Point mutations in a minibinder designed against O-acetyl-ADP-ribose deacetylase

The target was an O-acetyl-ADP-ribose deacetylase from the Terrabacteria group. The site addressed by the 65-residue minibinder consisted mainly of loops, some rich in glycine, bordered by helix and strand residues. All structures and outcomes below reflect a structure prediction model's view of the interface and were not measured in a laboratory.

Target sequence: MASVRITVFNGDITQQKVDAIVNAANQSLLGGGGVDGAIHRAAGPKLLEECRQLGGCDTGDAKITGGYNLPARWVIHTVGPVWEGGGRGEAELLAGCYRSCLALAEEYSIRTIAFPAISTGIYGYPVDQATRVAVSEVAGFLAQHKSIEQVTFVCFNHPVHQAYLTVVQELND

Starting binder sequence: MKYDKIEKKKDENGEIIALKVPEELKDEKFYPFDQDFGIELTLEETLKEFPDFFFYKDGYLYLKV

Backbone model:
Amino acid sequence: MASVRITVFNGDITQQKVDAIVNAANQSLLGGGGVDGAIHRAAGPKLLEECRQLGGCDTGDAKITGGYNLPARWVIHTVGPVWEGGGRGEAELLAGCYRSCLALAEEYSIRTIAFPAISTGIYGYPVDQATRVAVSEVAGFLAQHKSIEQVTFVCFNHPVHQAYLTVVQELND
Amino acid sequence: MKYDKIEKKKDENGEIIALKVPEELKDEKFYPFDQDFGIELTLEETLKEFPDFFFYKDGYLYLKV
Repeated sequence: MASVRITVFNGDITQQKVDAIVNAANQSLLGGGGVDGAIHRAAGPKLLEECRQLGGCDTGDAKITGGYNLPARWVIHTVGPVWEGGGRGEAELLAGCYRSCLALAEEYSIRTIAFPAISTGIYGYPVDQATRVAVSEVAGFLAQHKSIEQVTFVCFNHPVHQAYLTVVQELND
Repeated sequence: MKYDKIEKKKDENGEIIALKVPEELKDEKFYPFDQDFGIELTLEETLKEFPDFFFYKDGYLYLKV
């Protein structure tokens, strides 16, 4: 069952001792607040310098960098949609973020990966819907691909953590 | 909710590029471009915490791009 390889953790993604962490980035890839700012601050300035060379990233897509001073070896930067009511393809774009990150994880032989709650917060994606997209995409990928040993959803705040726990629990039902 | 009062400036693709933080709201806490409900900060805290990623001009907190 794919769910045995999925965990939910309430904590700081920059402290995760995994092969890769995912950064919820904006299209410039040049930093921001929240998880993006925290990742850049923890990784040190060389991360931003590599990001400049990437030339940005489209919504729904992902690009990979080194982890620098992070415990993680890699950072996968993905750009989630800004929520505009659900009628502009936001679910497909968010699903694309997870697929693109997981495809890069497989390409780079990443065995353990941690995701933040992409597109929530200021981007406005309703938490219940975003978590269902996230868990559905990850579970579907893990069912078809065996190289990834563990996916962790890292949640900084309690309501988001509870939403993930609910959806992951439904996989066991 | 405090961040519901903060107007967002978007580009042609719908990306959030600035937050309207006029002088009268400088002490209000908000999520400064946080995608996963991290820690709320004031304007001053945001600029001190993330000086490489933001600048403030004419009542708006802009992402540096």

Each mutant was made from, and compared with, the best binder design available at that point, called the parent.

The E15P mutation seemed to hurt predicted binding severely. In the parent, binder loop residue E15 lay against target Q27 and hydrogen-bonded to target Y123. The mutant could not be placed reliably on the target. Proline lacks the carboxylate and restricts the backbone, either of which may have mattered.

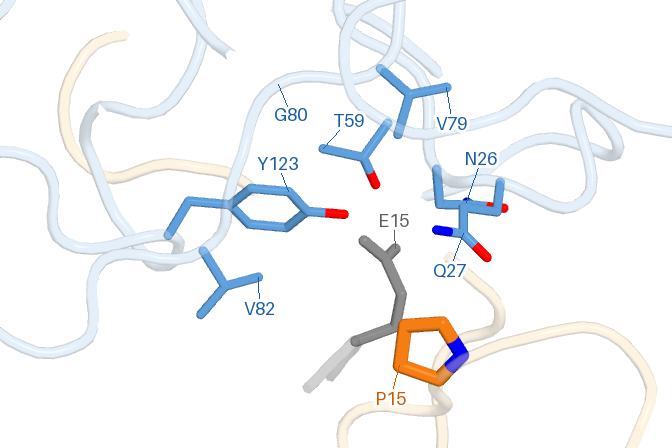
E15P overlaid on the parent's pose, with the old side chain in gray, the new one in orange and target residues, including Q27 and Y123, in blue. Dashes in these pictures mark polar contacts in a single prediction; some don't hold up in repeat predictions, and the text doesn't count them.

When F53I was introduced, predicted affinity fell sharply. The ring of binder F53, in a loop, had rested on target L30, G31, G32, G37 and H40, and the mutant had no dependable binding mode. Glycines leave the backbone exposed, a surface that probably suits a flat ring better than branched isoleucine.

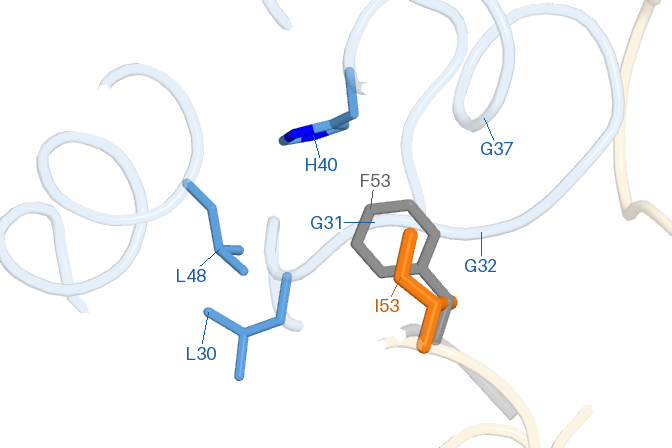
F53I beside target L30, G31, G32, G37 and H40.

The model suggested that F53L also left affinity far lower than before. Its placement was uncertain. Leucine branches farther from the backbone than isoleucine, so the position of the branch was unlikely to be the main problem.

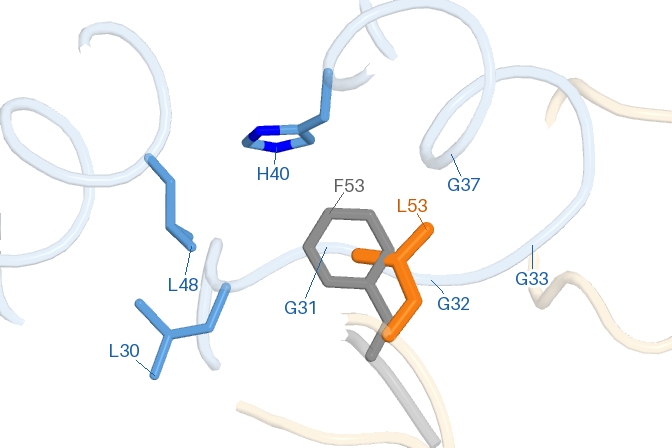
F53L overlaid on the parent's pose near target L30, G32 and H40.

Benchmarked against the parent, the F53M mutant ranked lower for predicted binding. The loss was smaller than with the branched residues, although the complex was again poorly defined. Flexible methionine may have followed the surface around target G31 and G32 somewhat better.

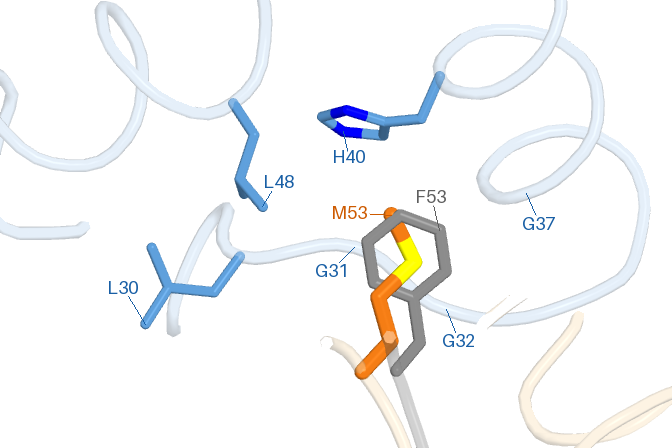
F53M with target L30, G31, G32 and H40.

For Q35K, modelled binding deteriorated greatly. Binder loop residue Q35 had hydrogen-bonded to the backbone of target A24, A25 and S119 and touched Y123, while its own main chain bonded to target T120 and G121. No trustworthy arrangement emerged with lysine. A glutamine amide both donates and accepts hydrogen bonds, whereas lysine's longer, charged side chain only donates and probably could not satisfy this pocket.

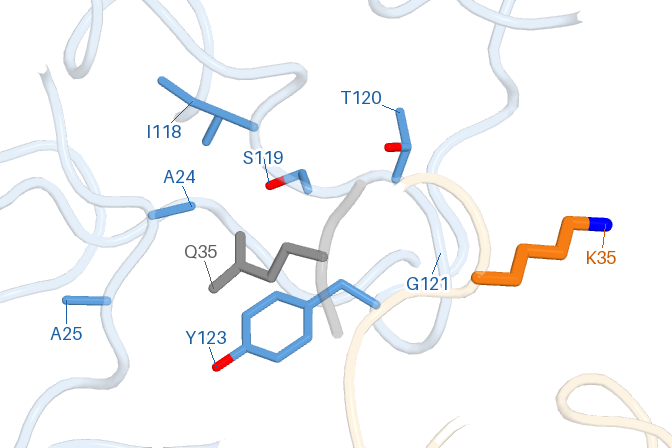
Q35K overlaid on the parent's pose among target A24, A25, S119 and T120.

The D34I mutation appeared to weaken predicted binding. This binder loop position kept its contact with target G34 and its main-chain bond to target I122, and isoleucine also reached target G33. Elsewhere, binder E15 gained a hydrogen bond to target Q27, and binder E49 lost its packing against target R41. These contacts did not clearly explain the decline.

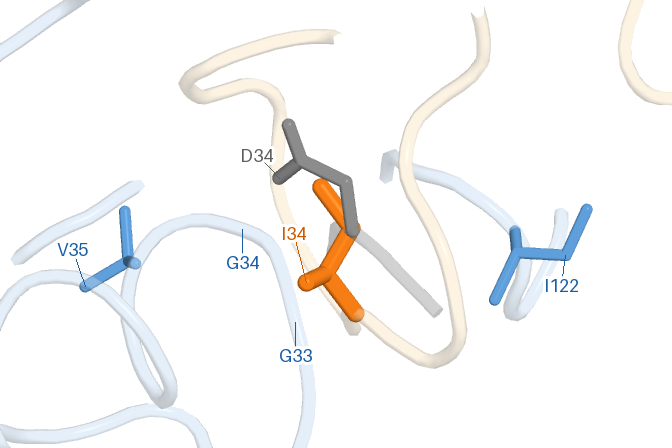
D34I beside target G33, G34, V35 and I122.

With F54Y in the binder, computed affinity fell. Binder F54, on the third strand, had covered target G32 and G33, but the mutant's position was uncertain. The added hydroxyl may have lacked room or a hydrogen-bonding partner.

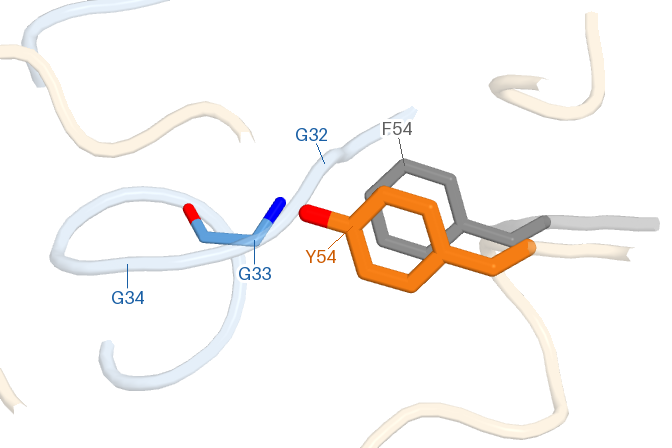
F54Y next to target G32, G33 and G34.

The model indicated that F53Y left affinity lower than the parent's. It gave no reliable complex. Tyrosine was less damaging than isoleucine or leucine, consistent with a preference for a ring, but its hydroxyl was perhaps poorly accommodated in the patch around target L30 and H40.

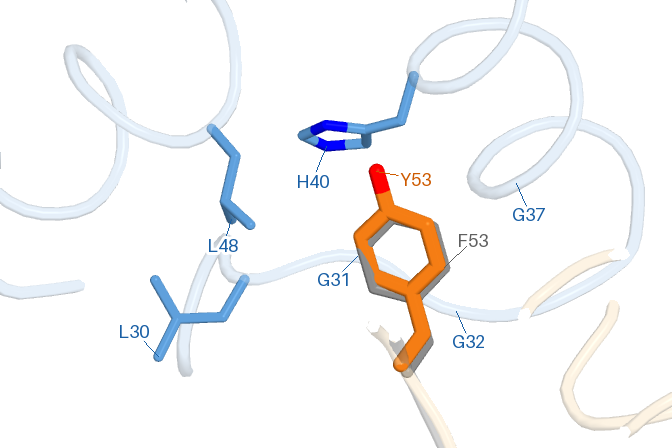
F53Y with target L30, G37, H40 and L48.

Compared with the parent, the F53Q mutant ranked far lower for predicted binding. Its contacts could not be assigned with confidence. Glutamine resembles methionine in size and flexibility yet fared worse, suggesting that nonpolar character mattered here alongside shape.

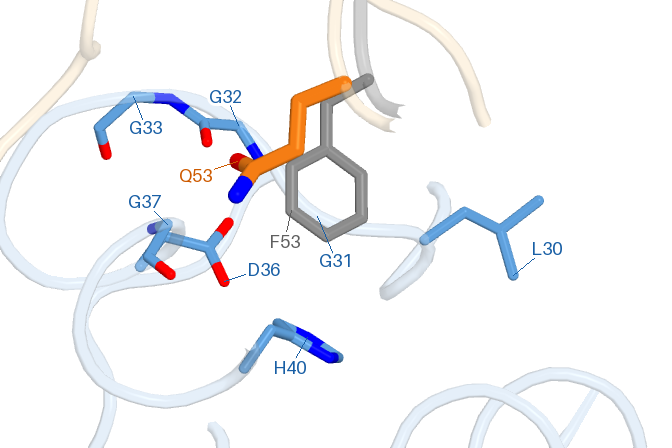
F53Q overlaid on the parent's pose near target L30, G32, G37 and H40.

For F54Q, expected binding deteriorated markedly. The model did not settle on a binding mode. A flexible polar amide was presumably a poorer cover for target G32 and G33 than either aromatic ring.

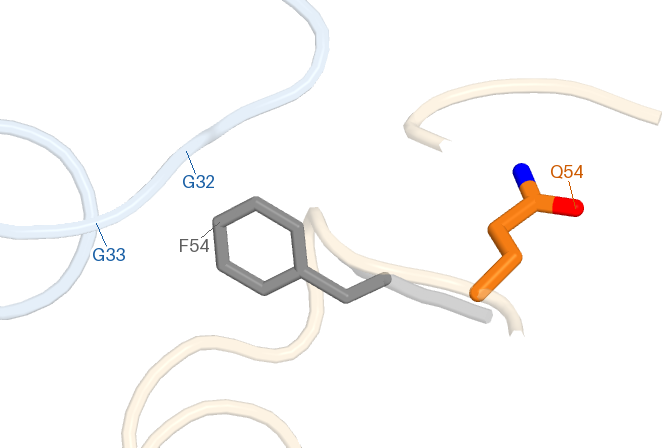
F54Q overlaid on the parent's pose beside target G32 and G33.

The G38L mutation seemed to help predicted binding greatly. Binder loop residue G38 had only grazed target F156, whereas leucine nestled against target G34, V35 and F156. Binder K8 also gained a hydrogen bond to the backbone of target I122, while binder F50 lost contact with target G33. Adding a side chain probably filled vacant space and may have steadied the loop. This mutant became the parent.

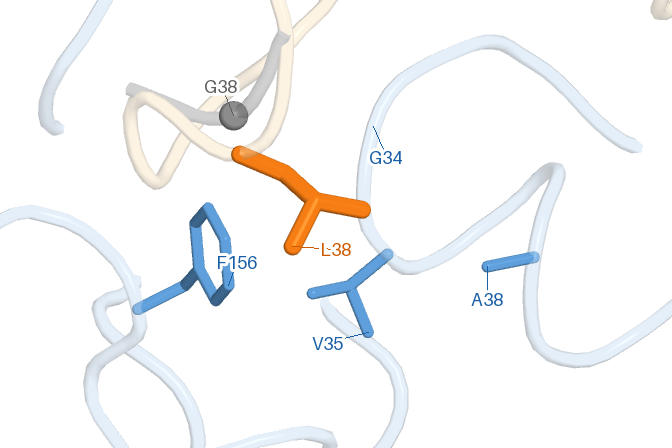
G38L among target G34, V35, A38 and F156.

When I16R was put into this new parent, predicted affinity dropped steeply. Binder loop residue I16 had sat against target V82 and Y123 in the starting design, and the mutant could not be positioned with confidence. Long, charged arginine was probably ill suited to that hydrophobic patch.

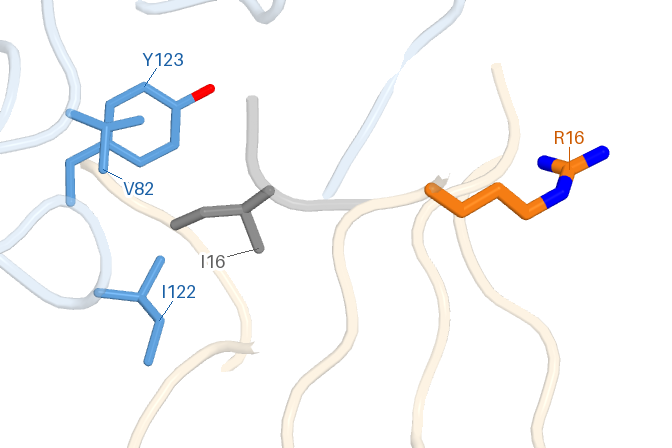
I16R overlaid on the parent's pose near target V82, I122 and Y123.

The model suggested that Q35G left affinity far lower than before. Glycine kept only the main-chain bond to target G121. Neighboring binder D34 lost its hold on target G34 and I122, and binder D36 lost contact with target V35. New contacts from binder Y3, Y31 and P32 did not compensate. Together with Q35K, this implied that the glutamine side chain anchored the surrounding loop.

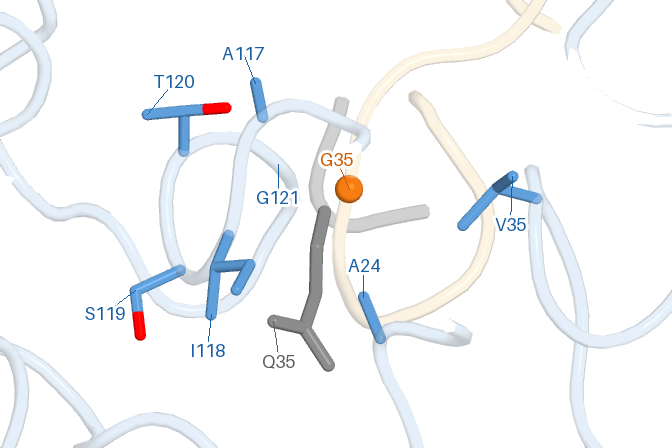
Q35G among target A24, S119, T120 and G121.

Benchmarked against the parent, the L38S mutant ranked higher for predicted binding. Serine gave up leucine's packing against target G34 and V35, but hydrogen-bonded to the V35 backbone and still touched target F156. Binder I39 now met target G34, and binder E15 bonded to the backbone of target Q27. Both side chains tried thus outperformed glycine, and a well-placed hydroxyl appeared more useful than hydrophobic bulk. This mutant was carried forward as the parent.

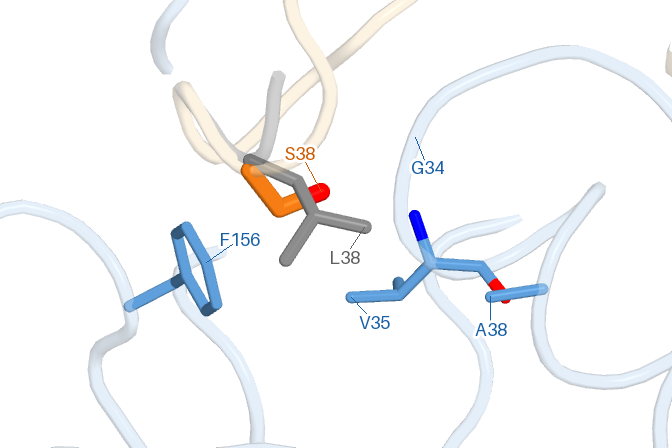
L38S among target G34, V35, A38 and F156.

For K10R, modelled binding persisted essentially unchanged. On the binder's first strand, arginine preserved lysine's salt bridge to target E84 and added packing against target V82 and E84, while binder E15 gained a hydrogen bond to target Y123. Either positive residue apparently sufficed, and lysine was retained.

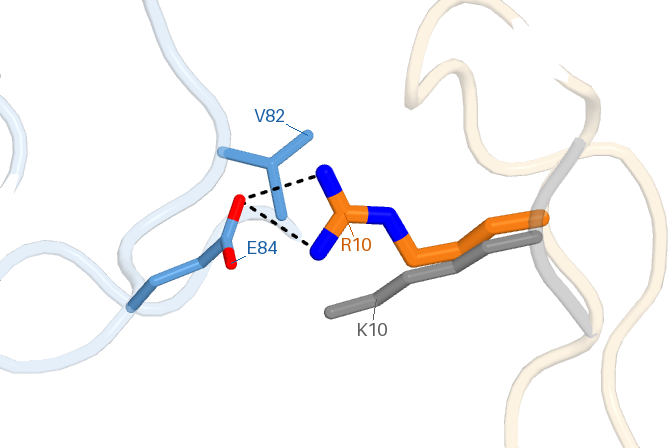
K10R beside target V82 and E84.

The E15K mutation seemed to make little difference to predicted binding. Lysine lost the hydrogen bond to the backbone of target Q27 but lay against target N26 and Q27. Tolerance of this charge reversal suggested that the earlier proline penalty arose from backbone restriction more than from loss of the carboxylate, although the parents differed. Glutamate was kept.

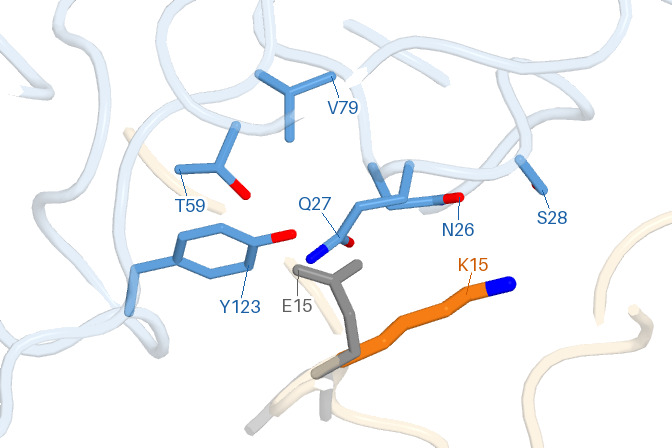
E15K near target N26, Q27 and Y123.

When G14F was introduced, computed affinity fell sharply. Binder loop residue G14 had made only marginal contact with target V82, and the mutant yielded no reliable complex, so contacts offered little explanation. The loop may have needed a backbone conformation favored by glycine, or lacked space for a ring.

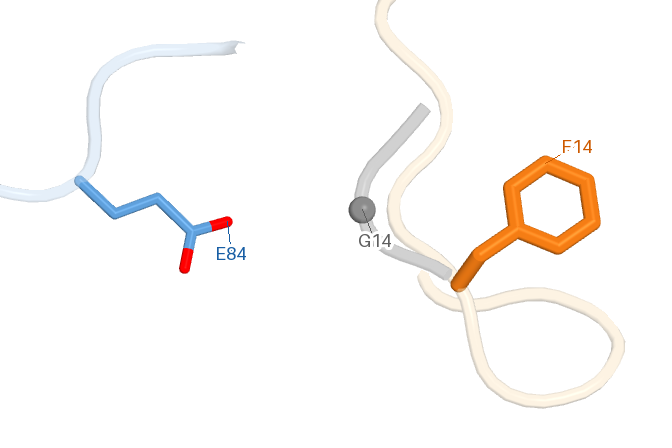
G14F overlaid on the parent's pose near target E84.

The best design overall differed from the start only by G38S, reached by way of leucine. It ranked far above the starting design for predicted binding, and its interface was modelled with confidence.

Final binder sequence: MKYDKIEKKKDENGEIIALKVPEELKDEKFYPFDQDFSIELTLEETLKEFPDFFFYKDGYLYLKV

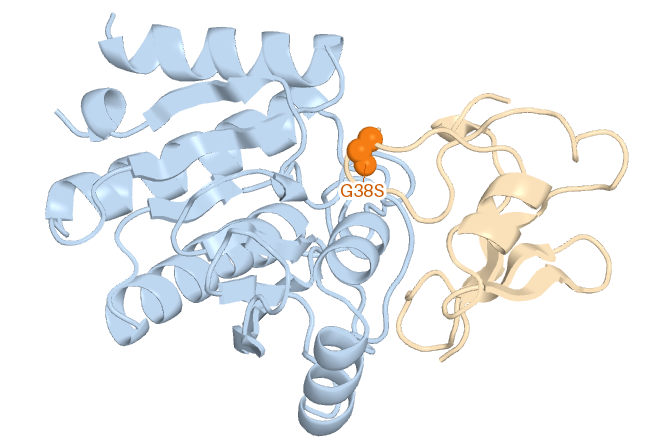
The final complex, with the target in pale blue, the binder in pale orange and the side chain introduced by G38S as orange spheres.

Overall, the predictions favored a binder that complemented the target's exposed backbone. In the binder's central loop, this meant glutamine at position 35, bonding to target A24, A25 and S119, and serine at position 38, bonding to target V35 beside F156. Over the target's glycine-rich stretch from G31 to G33, it meant phenylalanine at binder positions 53 and 54. Hydrophobic isoleucine was preferred to arginine at binder position 16, facing target V82, I122 and Y123. Binder position 10 accepted lysine or arginine opposite target E84, and binder position 15 accepted either charge. The predictions disfavored binders with lysine at 35, glycine at 35 or 38, isoleucine at 34, proline at 15, phenylalanine at 14, or any tested replacement of F53 or F54, even tyrosine.